A helical minibinder against a bacteriocin immunity protein

The target is a bacteriocin immunity protein from Lactobacillaceae: MEVSKMNKRASLWSQMDELIKSEELSAEEKKILSDAKTQLNNNVDDEKVAAQLKSRLSFLSIKGSLSATVVPLFTELSRLYLGYGRRGNISIN

The starting binder has 72 residues: PTLEELKAILKALYNGHFIVVGIGTDLMAEAKKAGDKKLFDRHESTMEASLATLEYLIERTKKEIAEAEANQ

Predicted complex (target, then binder):
């Protein structure tokens, strides 16, 4: 993995920290982002965290509940971490 | 279009942008897993062109909303 890509991934996670503080996000959006942050702090592999995060945000989008403010984050997340970790079924719990 | 219609258009554009990114990067991941660089590049090019168009329309719609709000 290139140094530039590692720097962009770190910047992405820093952007997430700022979004968690935003008053424009719903409680559900904040929980999804906060859970991802907690996983990173617990040394869960970032590619696994990203796949789960993309899956949960995609589920909010299907429900019509995803804020426009999260779209830039999802875009960069998707460019830096290609692919979803789930196929065939949408199961969050 | 009315201010309310412009806001609805902007919301639809953001939803479209989200969908294009999600599908486009998923197709790229599948092509990468298959080792098909030609298909990967095609999917990336298609996605980026669509995103560029959507981003242009988003910015244009934001400007139209700002102008409509300034004139009310």
């Amino acid at each position: 993995m290139e140094v530039s890509k590692m720097n962009k991934r770190a910047s992405l996670w820093s952007q997430m920290d700022e979004l968690i503080k935003s008053e424009e996000l719903s409680a559900e959006e904040k929980k999804i982002l906060s859970d991802a942050k907690t996983q990173l702090n617990n040394n869960v592999d970032d590619e696994k965290v990203a796949a789960q995060l993309k899956s949960r945000l995609s589920f909010l989008s299907i429900k019509g509940s995803l804020s426009a403010t999260v779209v830039p984050l999802f875009t960069e997340l998707s460019r830096l971490y290609l692919g979803y970790g789930r196929r065939g079924n949408i199961s969050i719990n | 279009p009315t201010l309310e219609e412009l806001k609805a258009i902007l919301k639809a554009l953001y939803n479209g942008h989200f969908i294009v990114v999600g599908i486009g990067t998923d197709l790229m991941a599948e092509a990468k897993k298959a080792g098909d660089k030609k298909l990967f590049d095609r999917h990336e090019s298609t996605m980026e062109a669509s995103l560029a168009t959507l981003e242009y329309l988003i910015e244009r719609t934001k400007k139209e909303i700002a102008e409509a709000e300034a004139n009310q």

The site is a largely helical surface with adjoining loops. Along the binder's first helix, Tyr14 rests on target Ala68 and Val71, Phe18 lies among Ser58, Ser61, Leu66 and Phe74, and Val21 covers Phe74 and Thr75. Farther on, binder Thr25, Met28 and Ala29 gather around target Leu82, joined by Phe40 of the second helix, while binder Glu48 pairs with target Arg79. All structures and outcomes here are computed, and none has been checked by experiment.

Round 1 introduces Tyr14Phe/Glu30Asp/Phe40Ile, which is predicted to be very harmful. No reliable binding mode emerges. Position 14 loses its hydroxyl, position 40 trades the ring against target Leu82 for a smaller branched group, and Glu30 has no steady contact to lose. Their effects cannot be separated, and the starting sequence remains the working design.

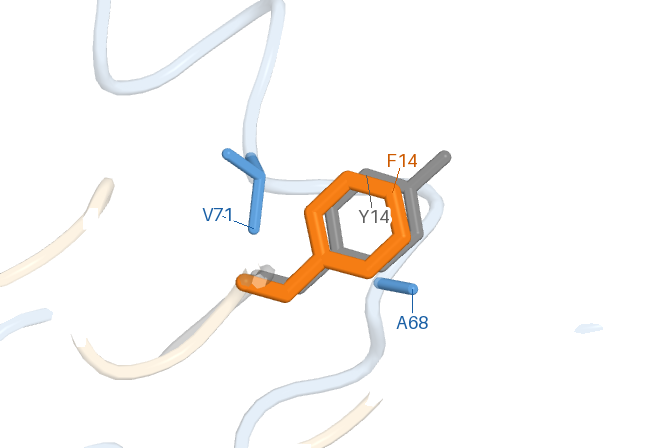
Tyr14Phe is overlaid on the earlier pose near target Ala68 and Val71, with the old side chain gray, the new one orange and target residues blue. Dashes in these pictures mark polar contacts in a single prediction; only those that persist from model to model count as bonds in the text.

Round 2 tests Phe18Trp alone, and the prediction is strongly harmful. The complex can no longer be modelled with confidence. Phenylalanine already touches four target residues, so the larger indole may simply lack room.

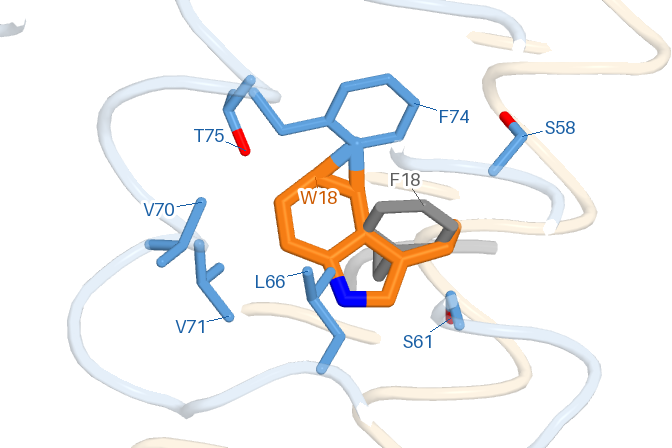
Phe18Trp is shown with target residues including Ser58, Ser61, Leu66 and Phe74.

In round 3, Phe18Ala/Glu44Phe/Arg60Lys is also predicted to be very harmful, leaving the binder without a clear placement. Alanine removes the ring that meets target Leu66 and Phe74, while the other substitutions alter second-helix positions with no steady target contact. Any of the three could contribute.

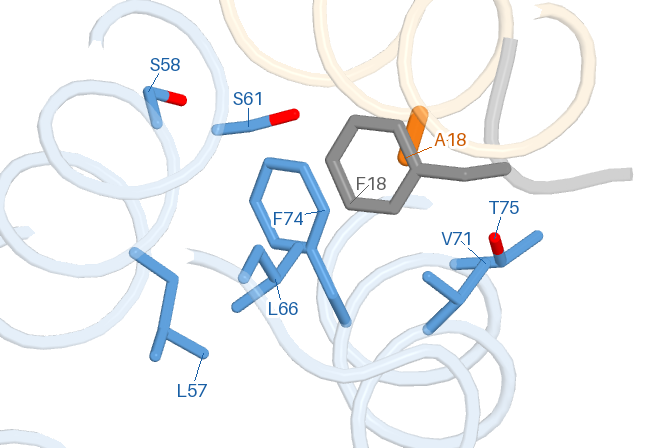
Phe18Ala appears among target Ser58, Ser61, Leu66, Phe74 and Thr75.

Round 4 brings Phe18Ala/Ala49Ser/Thr53Ile, which is predicted to be very helpful and becomes the working design. Ala18 keeps only the contact with target Phe74, and the binder shifts. Its Ile19 now leans on target Ser61, and target Lys54 gains a hydrogen bond from binder Thr25 and a salt bridge from Asp26. Removing the ring plausibly lets the helix settle where a hydroxyl and a carboxylate can both reach the lysine's positive charge. Yet Phe18Ala also occurs in round 3, so the credit belongs to the combination, even though neither Ser49 nor Ile53 steadily touches the target.

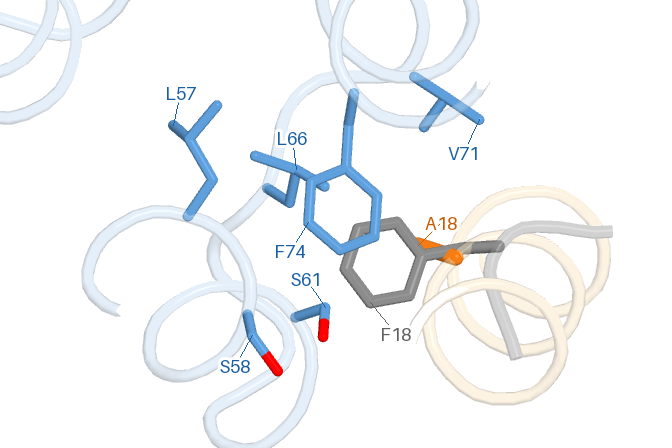
Phe18Ala is drawn beside target Leu57, Ser58, Ser61, Leu66, Val71 and Phe74.

Phe40Leu, in round 5, is predicted to be severely harmful, and no dependable complex results. Leucine is still hydrophobic, which suggests that packing against target Leu82 also depends on the reach or flat shape of the phenyl ring.

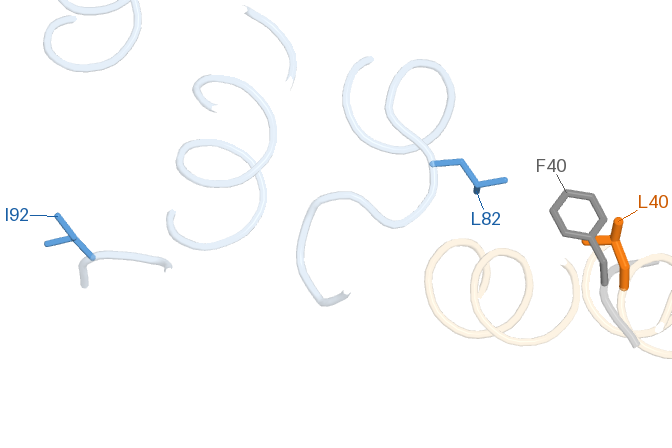
Phe40Leu is shown with target Leu82 and Ile92.

Round 6 combines Ala34Arg/Phe40Tyr/Ile53Pro, with a very harmful predicted effect. Tyr40 still meets target Leu82, and positions 34 and 53 stay off the interface, but binder His17 loses target Thr75 and binder Met28 loses Leu82. Proline cannot donate a helical backbone hydrogen bond and may distort the second helix, although the added hydroxyl and arginine cannot be excluded as causes.

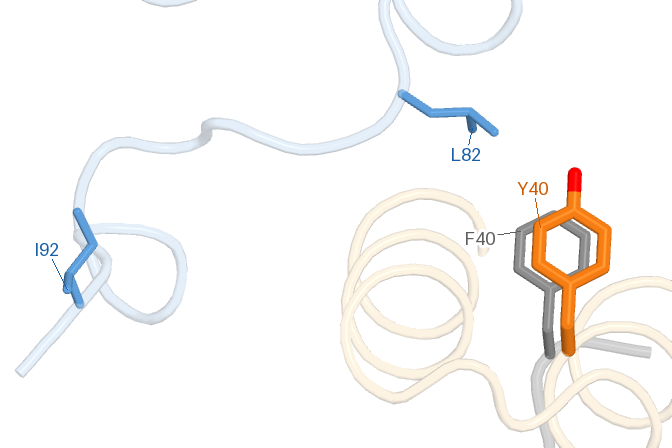
Phe40Tyr appears next to target Leu82 and Ile92.

Round 7 makes the single substitution Met28Ile, predicted to be very harmful. The binder's position becomes uncertain. Methionine extends a long, flexible chain from the first helix to target Leu82, and the shorter isoleucine, branched next to the backbone, probably cannot reproduce that fit.

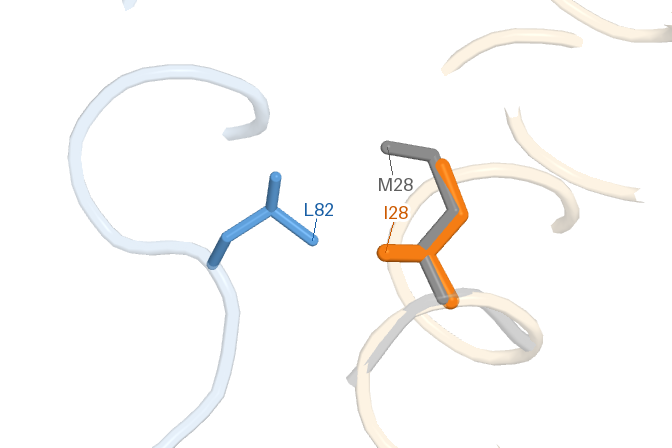
Met28Ile is overlaid on the earlier pose beside target Leu82.

For Ala18Thr/Met47Glu/Glu48Gln in round 8, the prediction is strongly harmful, with no convincing docked arrangement. Threonine puts a polar branch where alanine meets target Phe74. On the second helix, the negative charge moves from position 48, which pairs with target Arg79, to position 47, which only grazes it. Either disturbance could matter.

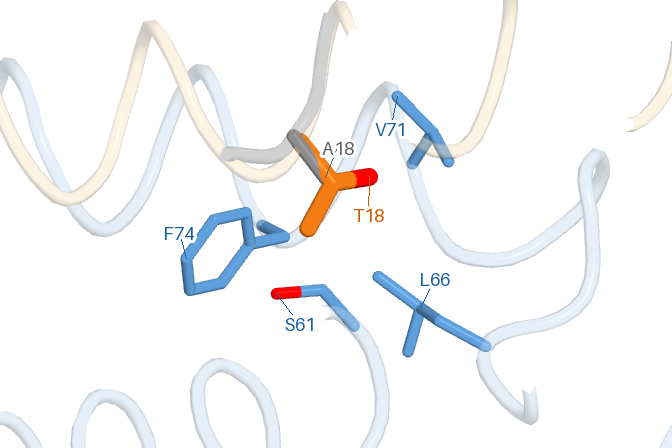
Ala18Thr is superimposed on the earlier pose with target Ser61, Leu66, Val71 and Phe74.

Round 9 tries Ala18Gln/Asp26Tyr/Lys33Thr. It is predicted to be very harmful and gives no trustworthy complex. Glutamine brings a longer, polar chain to the spot facing target Phe74, and tyrosine removes the charge that pairs with target Lys54. These seem likelier causes than the change at Lys33, which has no steady target partner, but none is tested alone.

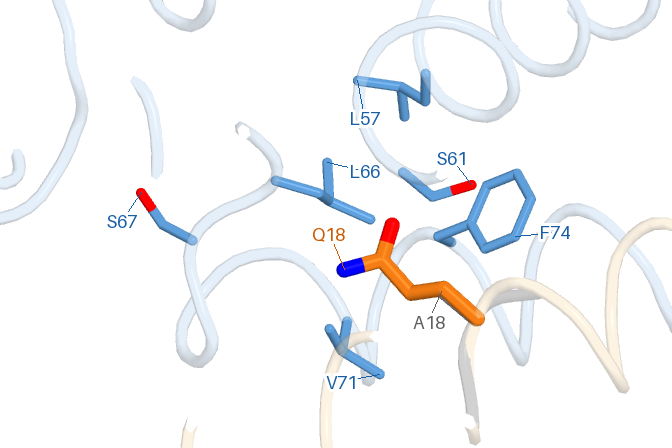
Ala18Gln is laid onto the earlier pose near target Ser61, Leu66, Val71 and Phe74.

In round 10, Glu48Trp is predicted to be harmless, about level with the working design, and is not carried forward. The salt bridge to target Arg79 disappears, tryptophan finds no steady partner, and binder His17 leaves target Thr75. Meanwhile binder Asn15 gains hydrogen bonds to the backbone of target Ser65 and Leu66 and nestles against Leu66. These loop contacts may offset the losses.

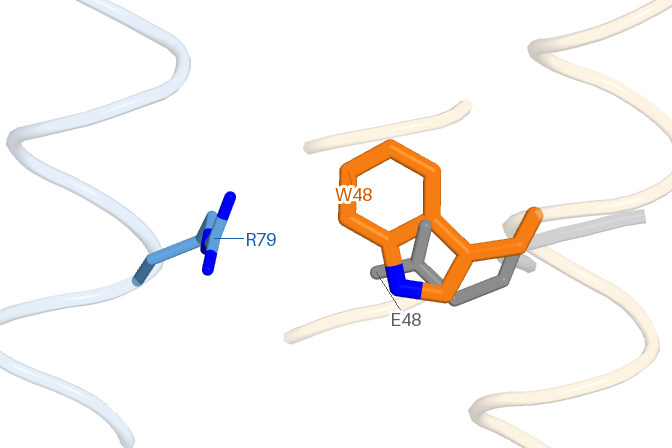
Glu48Trp is shown with target Arg79.

Met28Tyr follows in round 11 and is predicted to be severely harmful. The modelled binder finds no definite seat. A rigid aromatic ring thus fares as poorly as isoleucine, suggesting that the space beside target Leu82 suits a slender, adaptable chain.

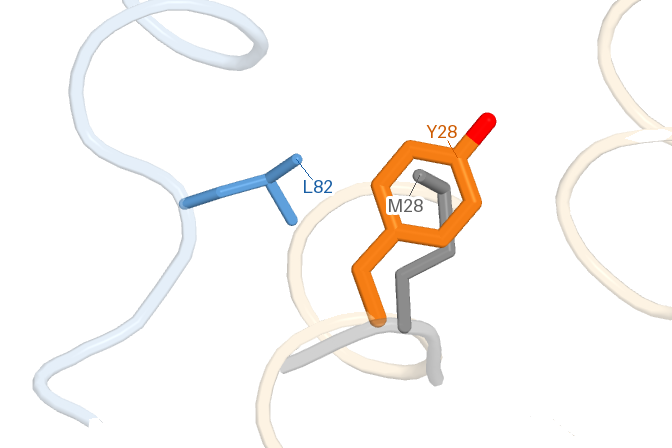
Met28Tyr is superimposed on the earlier pose next to target Leu82.

Round 12 tests Glu48Val, a substitution predicted to be very harmful, with no reliable binding mode. Losing the salt bridge to target Arg79 cannot be the whole explanation, since tryptophan loses it too. Valine's weaker preference for helices may add a cost, but the contacts do not settle the difference.

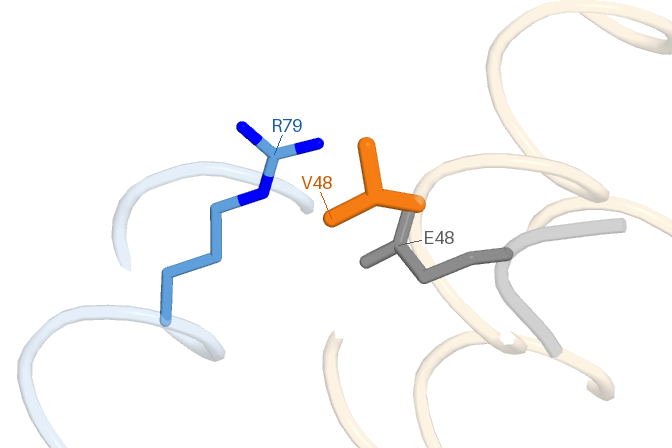
Glu48Val is drawn beside target Arg79.

Round 13 joins Lys11Ser/Ile19Leu/Phe40Met, and the predicted effect is strongly harmful. The binder shifts, with position 19 moving from target Ser61 to Ile62. The short Ser11 lacks lysine's hydrogen bond to the backbone of target Gly64, and Met40 makes no steady contact with Leu82. Loosening both ends of the interface is a plausible cause, though the share of each substitution is unknown.

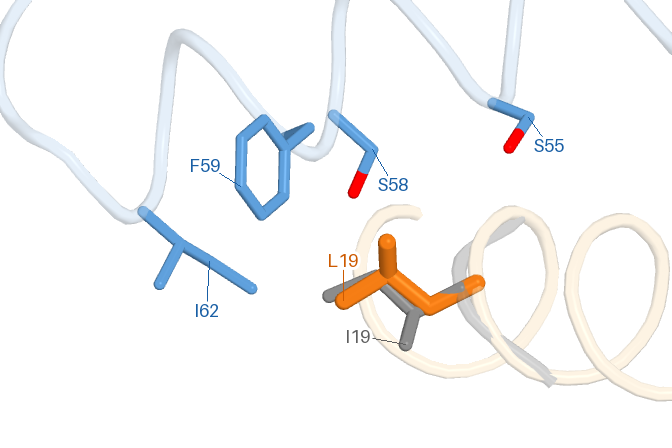
Ile19Leu is shown with the old binder laid onto the new pose, near target Ser55, Ser58, Phe59 and Ile62.

Gly22Glu, in round 14, is predicted to be very harmful and leaves the complex poorly defined. This glycine lies on the binding face of the first helix, just brushing target Lys54 and Phe74. A carboxylate might seem a natural partner for the lysine, but the result suggests that the helix passes too close to accommodate a long, charged side chain.

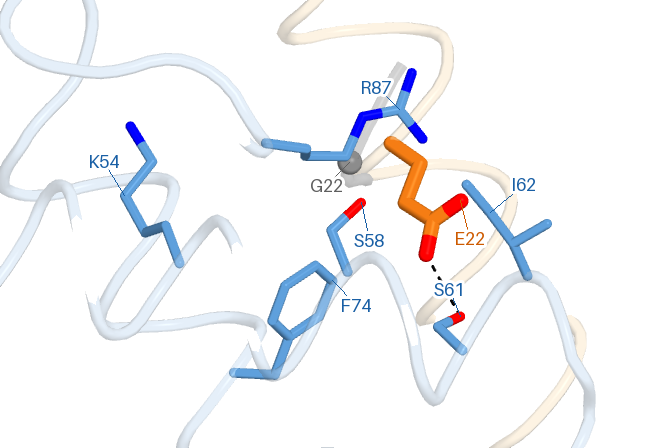
Gly22Glu appears among target Lys54, Ser58, Ser61, Ile62, Phe74 and Arg87.

Round 15 applies Leu39Glu/Glu44Phe/Tyr56Phe to the second helix. The set is predicted to be severely harmful, and the binder cannot be placed with confidence. None of the original residues steadily touches the target, so contacts offer no explanation. An effect on the binder's own fold is possible, and Glu44Phe, shared with round 3, is a suspect that is never isolated.

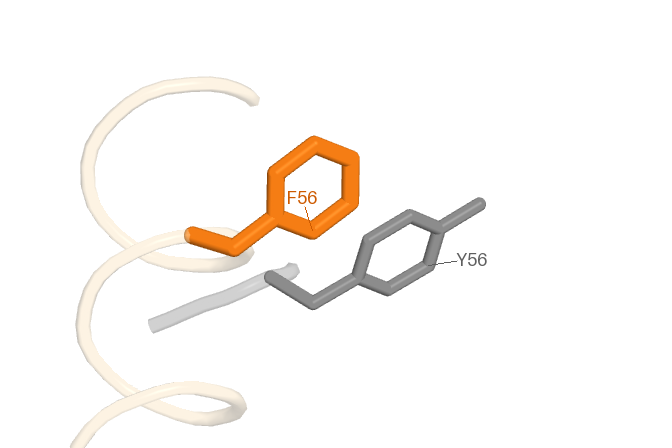
Tyr56Phe is shown with no target residue close enough to draw.

Round 16 introduces Ala12Gly, which is predicted to be helpful and is carried forward. Neither residue at this first-helix position makes steady contact with the target. One turn away, however, binder Asn15 now lies against target Leu66 and hydrogen-bonds to the backbone of Ser65 and Leu66. Its amide, both donor and acceptor, suits a loop's exposed peptide groups. Glycine may allow a small backbone adjustment that brings them together. The same contacts arise in round 10, but here the salt bridge to target Arg79 survives.

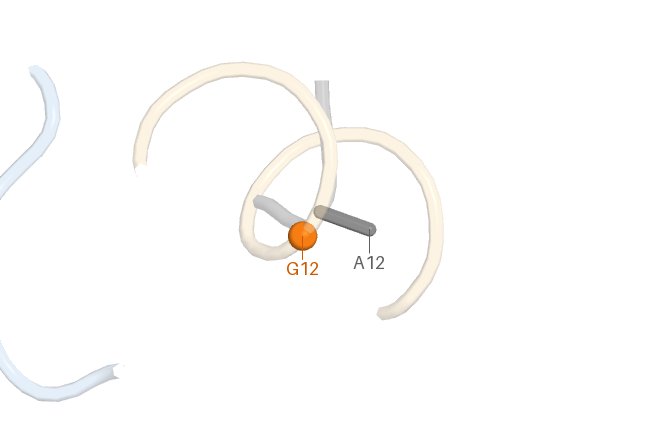
Ala12Gly is shown without any target residue near enough to include.

The best design carries Ala12Gly/Phe18Ala/Ala49Ser/Thr53Ile, has a confidently modelled interface and is predicted to be far better than the start: PTLEELKAILKGLYNGHAIVVGIGTDLMAEAKKAGDKKLFDRHESTMESSLAILEYLIERTKKEIAEAEANQ

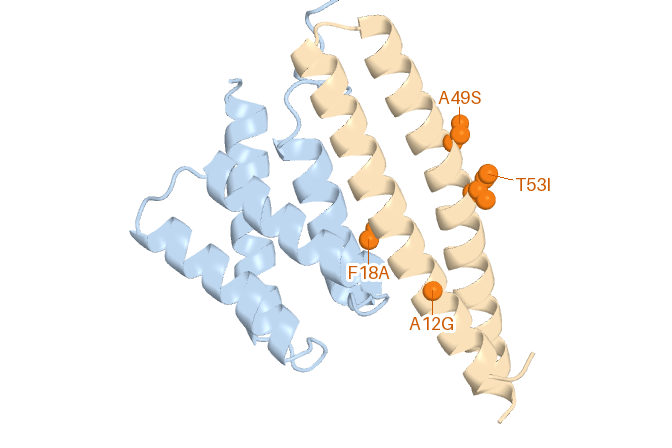
The final complex shows the target in pale blue and the binder in pale orange, with side chains that differ from the start as orange spheres.

Against this target, the predictions favor a helix with small residues in the middle of its binding face: alanine at 18, in company with Ser49 and Ile53, and glycine at 22. Around them, binder Tyr14 covers target Ala68 and Val71, Ile19 meets Ser61 and Ile62, and Val21 meets Phe74 and Thr75. At target Leu82, shape appears to matter as well as hydrophobicity, with flexible Met28 and aromatic Phe40 preferred on the binder.

The favored polar contacts run from binder Thr25 and Asp26 to target Lys54, and from binder Asn15, helped by Gly12, to the target loop at Ser65 and Leu66. Binder Glu48 pairs with target Arg79, although tryptophan is tolerated in its place. The predictions argue against tryptophan at 18, glutamate at 22, isoleucine or tyrosine at 28, leucine at 40 and valine at 48. Less certainly, because they come only in combinations, they also disfavor polar residues at 18, phenylalanine at 44 and proline within the second helix.